The site on this target sets a mixed chemical problem. Aromatic side chains (Tyr8, Tyr58, Phe80, Phe162) offer greasy surface, but charged groups of both signs lie among them: Glu10, Glu75 and Asp165 on one side of the ledger, Lys74, Arg78, Arg81 and Arg167 on the other. Loops around residues 76–79 and 83–86 add exposed backbone that can form hydrogen bonds. A binder has to cover the rings without leaving the charges or the backbone unsatisfied.

The target is the transcription termination/antitermination protein NusG from Bacillales, a factor that associates with RNA polymerase during transcription. Every structure, contact and outcome below is a computational prediction; none has been measured.

Target sequence: MMNWYALYVETGYEERVAKFLSDKFSSHQLRAVVPKRRLPERKQGLITHPLKIMFPGYLLIQTNMDTKTYYDIKETPRTFRLVNNNKQIRQQSDGLLQVSEIEEAEIRPILKMLDTDGVLGYSTVMITDSKITVKKGPLAGKEGIIKKVDRRKKRAKIVIDFLGDERMIDVGIEILE

The binder is a 63-residue helical miniprotein. Its first two helices and the loops beside them supply the contacts. This starting design is the first template, and a variant replaces it only if it is predicted to bind better.

Starting binder sequence: QRLSGFDFDRIIREIHEEYKPYLDDKTFERFKRFVQKIPEDISEKELRRRLREELERILRERQ

Computed backbone of the complex, before any changes:
């Protein structure tokens, strides 16, 4: 059964670990995703649109977790551990594995906001009398998670549940008007 | 008091970042192997103590 897991890695190595896993496992065995967000930045008069890691130190993997896969992942360079919340241990025939799947209610909203490259892109928003309406983009229909808009920086601060905590994350927007 | 998985990771990150300027690839892998052997039913105080002791030992032995 293909479930989602979080892998805790050294900060700054998320993409490298994801590539290592994608080279080691076929896409049918394991899928690795590094969630990213695009942000507008102004540096000395130039506007750029860099990608930032959404959850530093973490990447997402989808696999049928078994004992061999578990230990192969743990031996990956720059990888600390598979996240374990102590709720459930899956592999009874091979003993207990110290890993927990990400709850569907937690992972599905995150994945829906990402494109095929794992990127949360810009949303087009309209602001009228302090009401925020998303016209296009990954935040469409999700106005309730938007806590603040910074019109000058063209960013929205959103709240995402990840690994049992609420995370405040800046994401890029385009403002109509 | 038993740590959640996120608290466990947060504490590791906190302490690792404190020592990161003094580590290289070899010392990172040594620290990683130590972390992977820590029982998860550990208190925060004991976890912090073990992590600092190991990192200090790693740095002393890097002569």
């Amino acid at each position: 059964m293909m479930n989602w897991y979080a892998l805790y890695v050294e900060t700054g190595y998320e993409e490298r670990v994801a590539k290592f896993l994608s080279d080691k496992f076929s896409s049918h065995q394991l899928r690795a995703v590094v969630p990213k967000r695009r942000l507008p930045e102004r540096k000395q008069g130039l506007i750029t649109h860099p990608l930032k890691i959404m959850f530093p130190g973490y990447l997402l993997i989808q696999t049928n977790m078994d004992t061999k896969t578990y230990y192969d992942i743990k031996e990956t360079p720059r990888t600390f551990r598979l996240v374990n919340n102590n709720k459930q241990i899956r592999q009874q025939s091979d003993g207990l594995l110290q890993v927990s799947e990400i709850e569907e209610a937690e992972i599905r909203p995150i994945l829906k906001m990402l494109d095929t490259d794992g990127v949360l892109g810009y949303s087009t928003v309209m602001i009228t009398d302090s009401k925020i309406t998303v016209k296009k983009g990954p935040l469409a229909g999700k106005e309730g998670i938007i806590k603040k808009v910074d019109r000058r920086k063209k960013r929205a601060k959103i709240v995402i549940d990840f690994l049992g905590d609420e995370r405040m994350i800046d994401v890029g927007i385009e403002i109509l008007e | 008091q038993r740590l959640s998985g996120f608290d466990f990771d947060r504490i590791i990150r906190e302490i690792h970042e404190e020592y990161k300027p003094y580590l290289d690839d070899k010392t990172f892998e040594r620290f990683k192997r130590f972390v992977q052997k820590i029982p998860e039913d550990i208190s925060e105080k004991e976890l912090r103590r073990r992590l600092r002791e190991e990192l200090e030992r790693i740095l002393r032995e890097r002569q």

### Variant G5A, F6I, F8Y

Three neighbors at the start of the binder's helix 1 change together. Gly5 barely reaches the target's Arg81, Asn84 and Asn85. Phe6 lies against Tyr58, Leu163, Asp165 and Arg167, and Phe8 covers Arg81.

For this variant, the interface with the target is predicted to bind far better, so it becomes the template. Ala5 now packs on Asn85, Ile6 keeps Tyr58 and Leu163, and Tyr8 still covers Arg81. A plausible reason is that the new side chains suit the space better in size while an aromatic ring stays over Arg81, but the three effects cannot be separated.

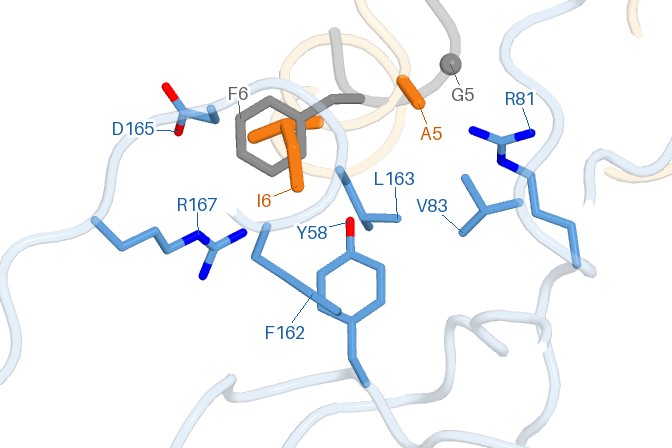
Close-up of F6I and G5A beside target residues including Tyr58, Arg81 and Leu163, with the old side chains in gray, the new ones in orange and the target in blue. The close-ups each come from a single predicted structure, whose polar contacts are dashed; the text follows the consensus of the predictions, so the two can differ.

### Variant A5G, I6F, H16Y, D41N

Two of these substitutions restore the original Gly5 and Phe6. In the template, Ala5 packs on the target's Asn85 and Ile6 on Tyr58 and Leu163. His16 lies against Glu10 and Phe80, while Asp41 has no steady contact.

Together, the four substitutions make predicted binding much weaker, and the template stands. Phe6 now sits against Val83, Asn85, Leu163 and Gly164 rather than Tyr58. Tyr16 gains a hydrogen bond to Glu10 but loses Phe80, and the binder's Asp9 loses its contacts with Tyr58. The bulkier Phe6 may disturb this end of the helix, though no single substitution can be blamed.

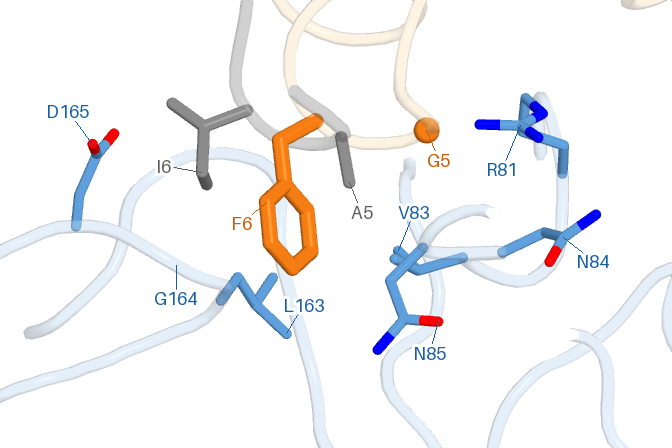
Close-up of I6F and A5G beside target residues including Val83, Asn85 and Leu163.

### Variant D9S, K20E, Q36E

All three positions are polar contacts. The binder's Asp9 packs on the target's Tyr8 and Tyr58, hydrogen-bonds to Tyr58 and forms a salt bridge with Arg81. Lys20 pairs with Glu10. Gln36 packs on Lys74 and hydrogen-bonds to the backbone of Lys74 and Phe80.

Honestly, this mutant looks like a large step backward in the predictions, and it is set aside. Its modelled pose is too uncertain for new contacts to be read. One likely contributor is K20E, which would put a negative charge opposite the target's Glu10.

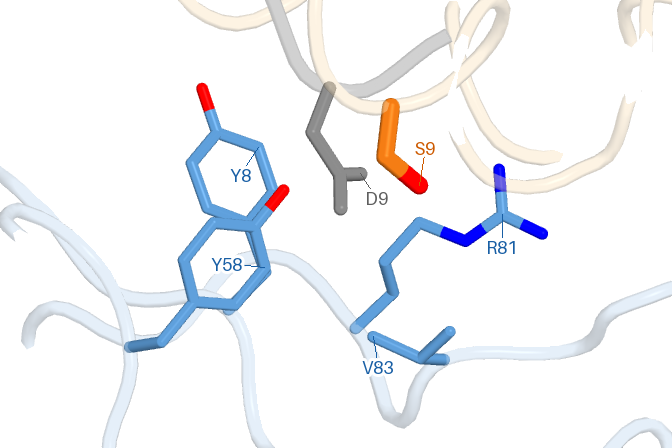
Close-up of D9S beside target residues Tyr8, Tyr58, Arg81 and Val83.

### Variant A5K, I12F, Q36F

Ala5 packs on the target's Asn85, and Ile12 fills space against Tyr8 and Phe80. Gln36 again offers its hydrogen bonds to the backbone of Lys74 and Phe80.

The predicted affinity shows a large loss, and the template is unchanged. The model does not settle on a reliable placement, so the new side chains' contacts remain unknown. Phenylalanine at 36 cannot form the hydrogen bonds that glutamine makes there, which may be part of the cost.

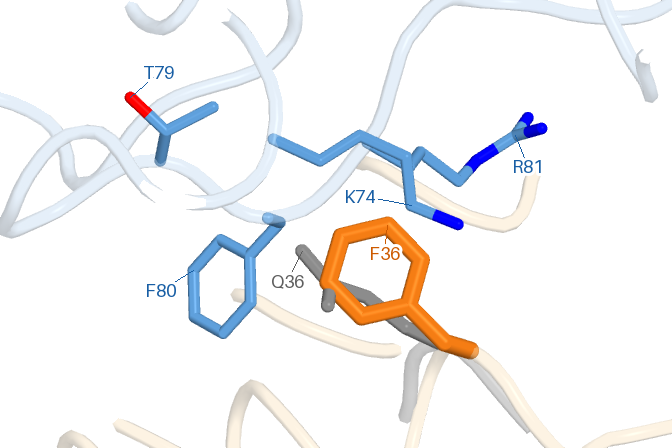
Close-up of Q36F, laid onto the earlier design's pose, beside target residues Lys74, Thr79, Phe80 and Arg81.

### Variant A5G, R13M, K32R

Ala5 packs on the target's Asn85. Arg13 hydrogen-bonds to Thr11 and to the backbone of Pro56. On helix 2, Lys32 packs on Thr79 and hydrogen-bonds to the backbone of Lys74, Glu75 and Thr76.

It is through A5G, R13M and K32R that the binder is modified, and its predicted affinity for the target falls sharply. The template is kept. Met13 packs on Tyr8 and Gly57, while Arg32 still hydrogen-bonds to the backbone of Lys74 and now Thr79. The binder's Glu29 loses its hydrogen bond to the backbone of Arg78. So many contacts survive that they do not explain the size of the drop.

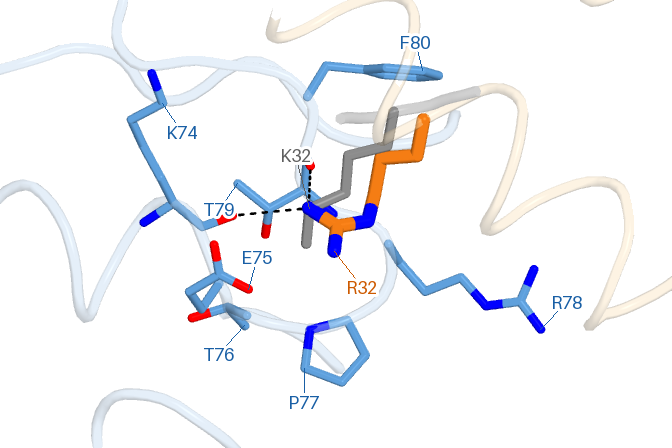
Close-up of K32R beside target residues including Lys74, Arg78, Thr79 and Phe80.

### Variant R2S, R13Q, E40T

Arg2, in the binder's opening loop, packs on the target's Asn86. Arg13 reaches Thr11 and the backbone of Pro56. Glu40 forms a salt bridge with Arg81 and also hydrogen-bonds to and packs on Asn84.

For binding to the target, this combination is predicted to be very harmful, and it is not carried forward. Ser2 touches nothing steadily, Gln13 finds hydrogen bonds to Tyr8 and Thr11, and Thr40 hydrogen-bonds to Asn86. Losing the negative charge opposite Arg81 is a reasonable suspect, but it is not isolated here.

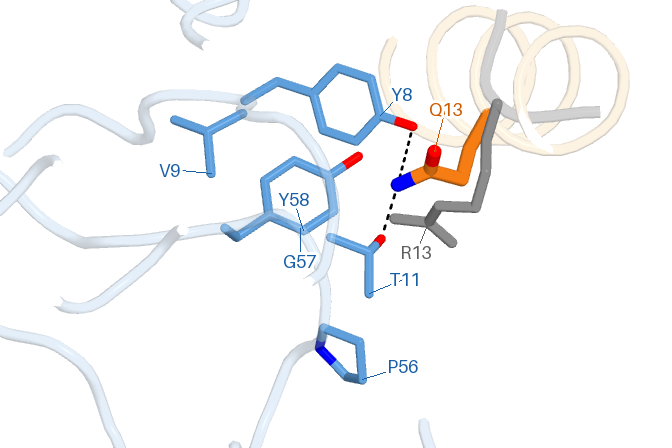
Close-up of R13Q beside target residues including Tyr8, Thr11 and Pro56.

### Variant K20R, K32E, Q36Y

Lys20 pairs with the target's Glu10. Lys32 and Gln36 both hydrogen-bond to the backbone around Lys74, with Lys32 also packing on Thr79 and Gln36 on Lys74 itself.

For this variant, the interface with the target is predicted to bind far worse, leaving the template in place. No dependable arrangement emerges from the model. K32E reverses the charge in a spot close to the target's Glu75, which may be unfavorable, but the other two substitutions could contribute as well.

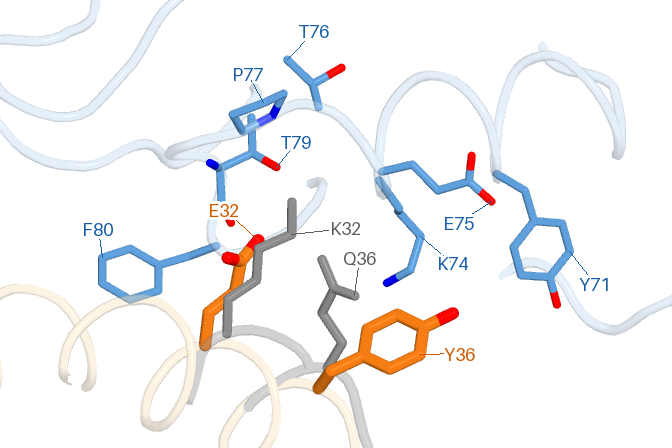
Close-up of K32E and Q36Y beside target residues including Lys74, Glu75, Thr79 and Phe80.

### Variant Y8S, R13M, V35D

The binder's Tyr8 covers the target's Arg81, Arg13 hydrogen-bonds to Thr11 and the backbone of Pro56, and Val35 packs on Phe80.

These substitutions make predicted binding much weaker, and the template survives. The new contacts cannot be trusted, because the modelled pose is poorly defined. V35D would place a charge against the greasy ring of Phe80, and Y8S removes an aromatic ring; either could hurt.

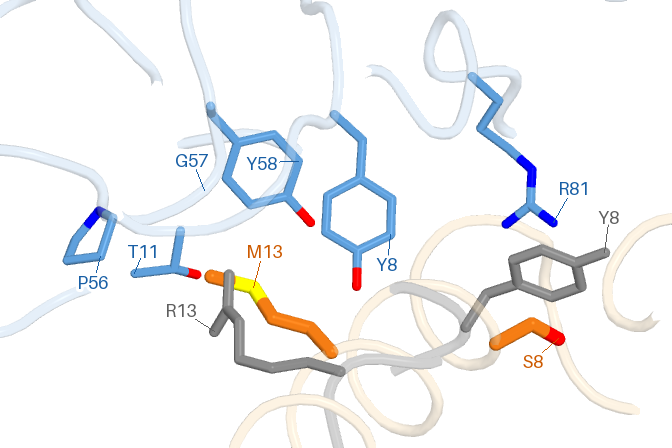
Close-up of R13M and Y8S beside target residues including Tyr8, Thr11, Pro56 and Arg81.

### Variant S4R

This is a single substitution in the loop before helix 1. Ser4 has no steady contact with the target.

Honestly, the S4R mutant looks like an improvement in the predictions, and it becomes the new template. Arg4 forms a salt bridge with the target's Asp165 and hydrogen-bonds to the backbone of Gly164. Because nothing else changes, the gain belongs to this substitution, and the likely reason is a positive charge meeting a negative one that Ser4 left unpaired.

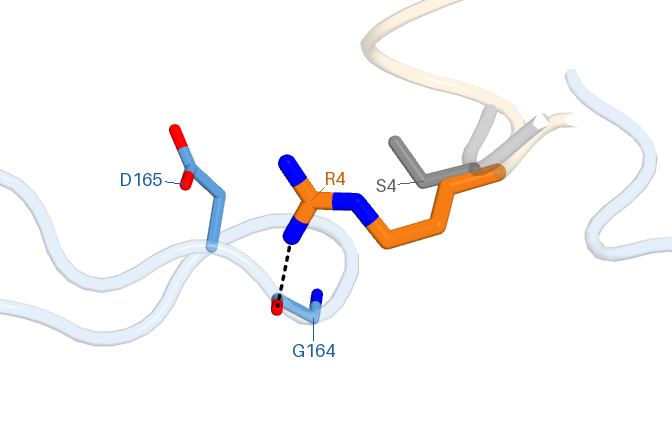
Close-up of S4R beside target residues Gly164 and Asp165.

### Variant A5L, Y8D, F28L

Ala5 packs on the target's Asn85 and the binder's Tyr8 on Arg81. From helix 2, Phe28 covers Glu10, Arg78 and Phe80.

The predicted affinity again shows a large loss, and the S4R template remains. The model gives no pose firm enough to interpret. Two aromatic rings disappear at once, from 8 and 28, and the lost surface is a plausible cause, although A5L may also matter.

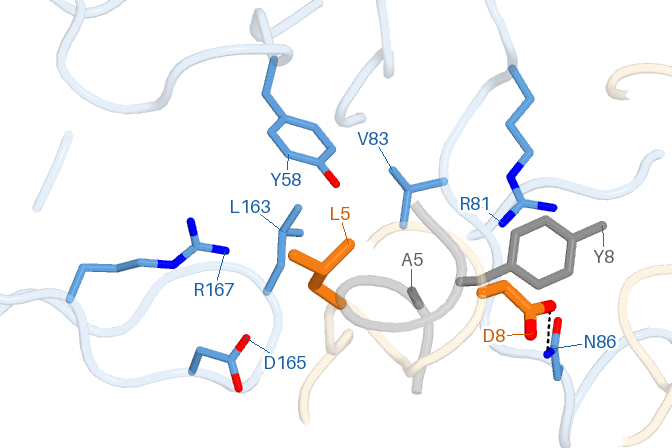
Close-up of A5L and Y8D beside target residues including Tyr58, Arg81, Asn86 and Leu163.

### Variant L3I, A5P, K32M

Leu3 barely grazes the target's Asn86, and Ala5 packs on Asn85. Lys32 holds the backbone of Lys74, Glu75 and Thr76 through hydrogen bonds.

It is through L3I, A5P and K32M that the binder is modified, and its affinity for the target is predicted to fall steeply. The template does not change. How the altered residues sit is unclear. Methionine at 32 cannot replace lysine's hydrogen bonds, which may account for some of the loss.

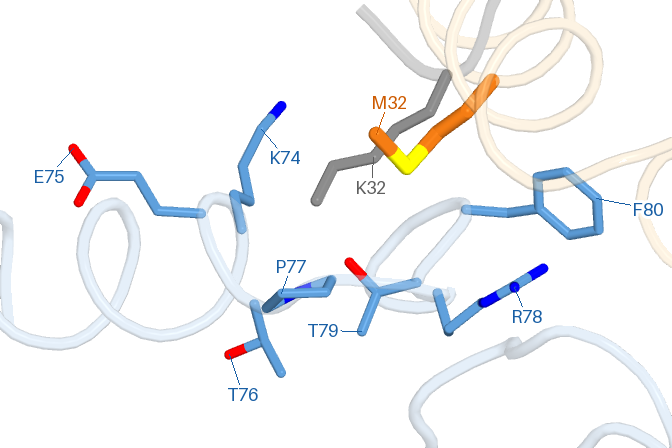
Close-up of K32M beside target residues including Lys74, Glu75, Thr76 and Thr79.

### Variant L3I, D9S, K20R

Leu3 contributes little. Asp9 packs on the target's Tyr8 and Tyr58 and pairs with Arg81, while Lys20 pairs with Glu10.

For binding to the target, this set is predicted to be strongly harmful, so the template is retained. Its contacts cannot be read with confidence. Serine is smaller than aspartate and probably covers the two tyrosines less well, but D9S is not tested alone.

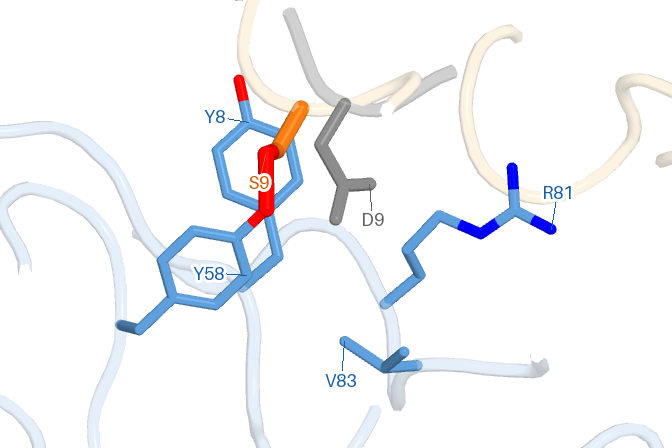
Close-up of D9S beside target residues Tyr8, Tyr58, Arg81 and Val83.

### Variant R13I, F28A, Q36W

Arg13 now packs on the target's Tyr8 and hydrogen-bonds to the backbone of Pro56. Phe28 covers Glu10, Arg78 and Phe80, and Gln36 hydrogen-bonds to the backbone of Lys74 and Phe80.

For this variant, the interface is predicted to bind the target far worse, and the template holds. The model leaves the binder's placement in doubt. F28A strips away a large aromatic surface, a likely contributor alongside the lost polar group at 36.

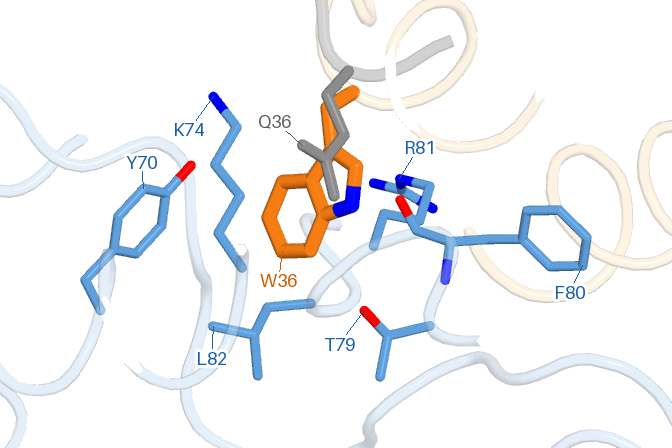
Close-up of Q36W beside target residues including Lys74, Thr79 and Phe80.

### Variant H16Y

His16, on helix 1, lies against the target's Glu10 and Phe80. Here it changes alone.

H16Y makes predicted binding much weaker, so His16 stays. Yet Tyr16 keeps both neighbors and adds a hydrogen bond to Glu10. The visible losses are elsewhere: Glu29 lets go of the backbone of Arg78, and Val35 no longer packs on Phe80. Tyrosine's larger size may push the helices slightly out of place, but the contacts do not establish this.

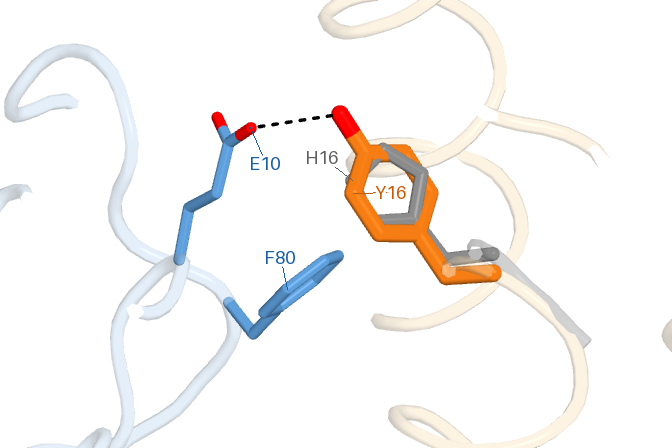
Close-up of H16Y beside target residues Glu10 and Phe80.

### Variant E29I

Glu29, on helix 2, hydrogen-bonds to the backbone of the target's Arg78.

Honestly, the E29I mutant looks like a large step backward in the predictions, and the template keeps Glu29. Ile29 has no steady contact, and Lys32 trades the backbone of Glu75 for that of Thr79. Isoleucine is nonpolar and cannot replace the lost hydrogen bond, which is the simplest explanation.

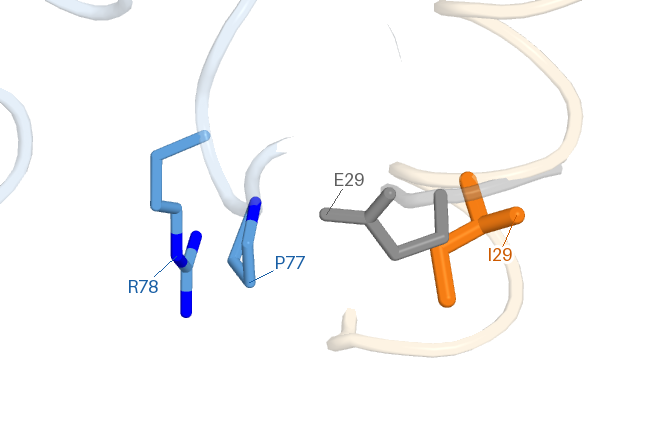
Close-up of E29I beside target residues Pro77 and Arg78.

### Variant D9N, R13G, F34H, K45E

Asp9 packs on the target's Tyr8 and Tyr58, hydrogen-bonds to Tyr58 and forms a salt bridge with Arg81. Arg13 packs on Tyr8 and reaches the backbone of Pro56. Phe34 and Lys45 have no steady contact.

The predicted affinity shows a gain, and all four substitutions enter the template. Asn9 keeps its packing and its bond to Tyr58, with a hydrogen bond to Arg81 in place of the salt bridge. Gly13 keeps only a hydrogen bond from its own backbone to Tyr8. Asparagine's similar size may explain why position 9 still fits, but the contacts do not show where the gain arises.

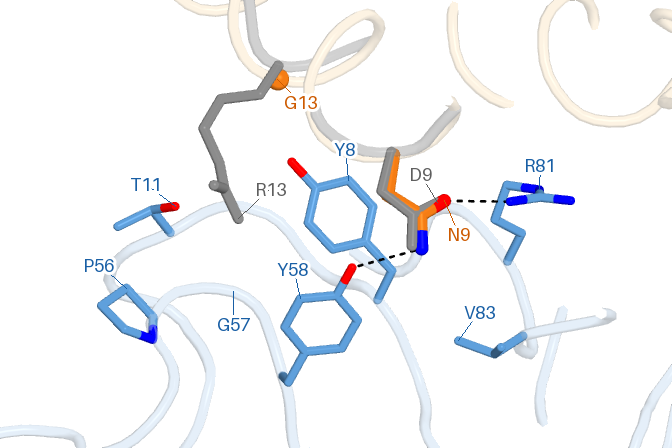
Close-up of D9N and R13G beside target residues including Tyr8, Pro56, Tyr58 and Arg81.

### Variant Q36E

Gln36 packs on the target's Lys74 and hydrogen-bonds to the backbone of Lys74 and Phe80. This time it changes alone.

It is through Q36E that the binder is modified, and its predicted affinity for the target falls plainly. Gln36 is retained. Glu36 gains a salt bridge with Lys74 but loses both backbone hydrogen bonds, and Glu40 loses Asn84. The new charge pair apparently does not repay those losses.

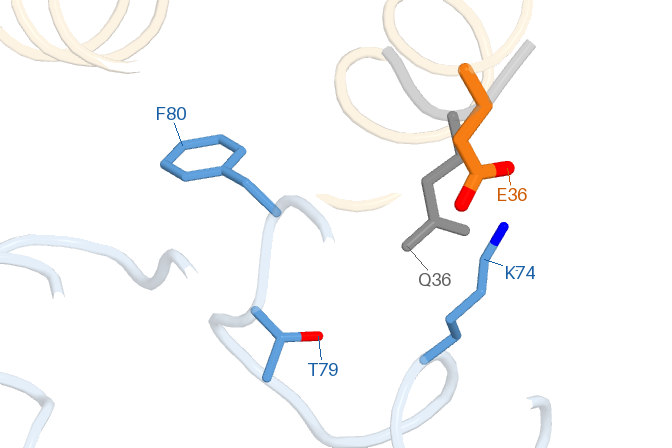
Close-up of Q36E beside target residues Lys74, Thr79 and Phe80.

### The best design and what this target wants

The best design overall is the template set by D9N, R13G, F34H and K45E, which also carries G5A, F6I, F8Y and S4R. It is predicted to bind far better than the starting design.

Final binder sequence: QRLRAIDYNRIIGEIHEEYKPYLDDKTFERFKRHVQKIPEDISEEELRRRLREELERILRERQ

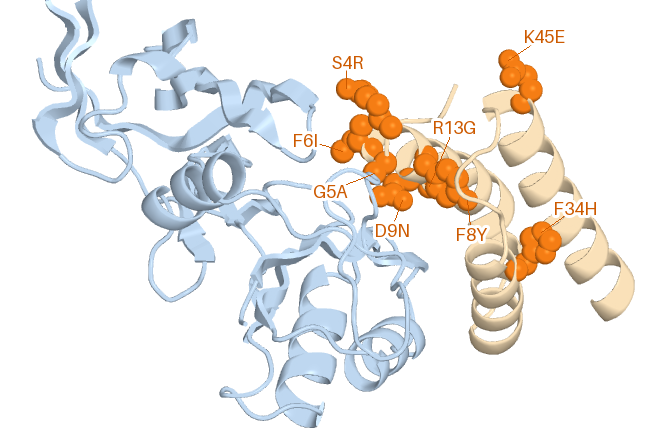
The whole final complex, with the target in pale blue, the binder in pale orange and the side chains that differ from the start as orange spheres.

The predictions favor a binder that matches the site's charges while keeping its rings covered. The clearest positive lesson is at position 4, where arginine alone brings a gain by meeting Asp165. Lys20 opposite Glu10 and Glu40 opposite Arg81 follow the same logic, though their replacements were tried only in company.

Helix 1 wants modest hydrophobic residues at 5, 6 and 12, and an aromatic one at 8 over Arg81. The evidence for each comes from combinations. Position 9 accepts aspartate or asparagine, while serine appears only in losing sets. Position 13 can be glycine, so an arginine there is not essential. His16 deserves care: tyrosine alone costs a great deal, for reasons the contacts leave open.

On helix 2, Phe28 supplies broad aromatic cover, and Lys32 and Gln36 hydrogen-bond to the target's backbone. Glutamate at 36 is worse on its own, and phenylalanine, tyrosine and tryptophan there appear only in losing sets. Arginine, glutamate and methionine at 32 fare no better, again in combination. Glu29 should stay polar, since isoleucine alone is costly, even though its bond to Arg78 is not among the final model's confident contacts.

The things to avoid, then, are like charges facing each other, charge placed against Phe80, and greasy side chains where the target's backbone needs a polar partner. A single attractive new contact is not enough if it unsettles its neighbors.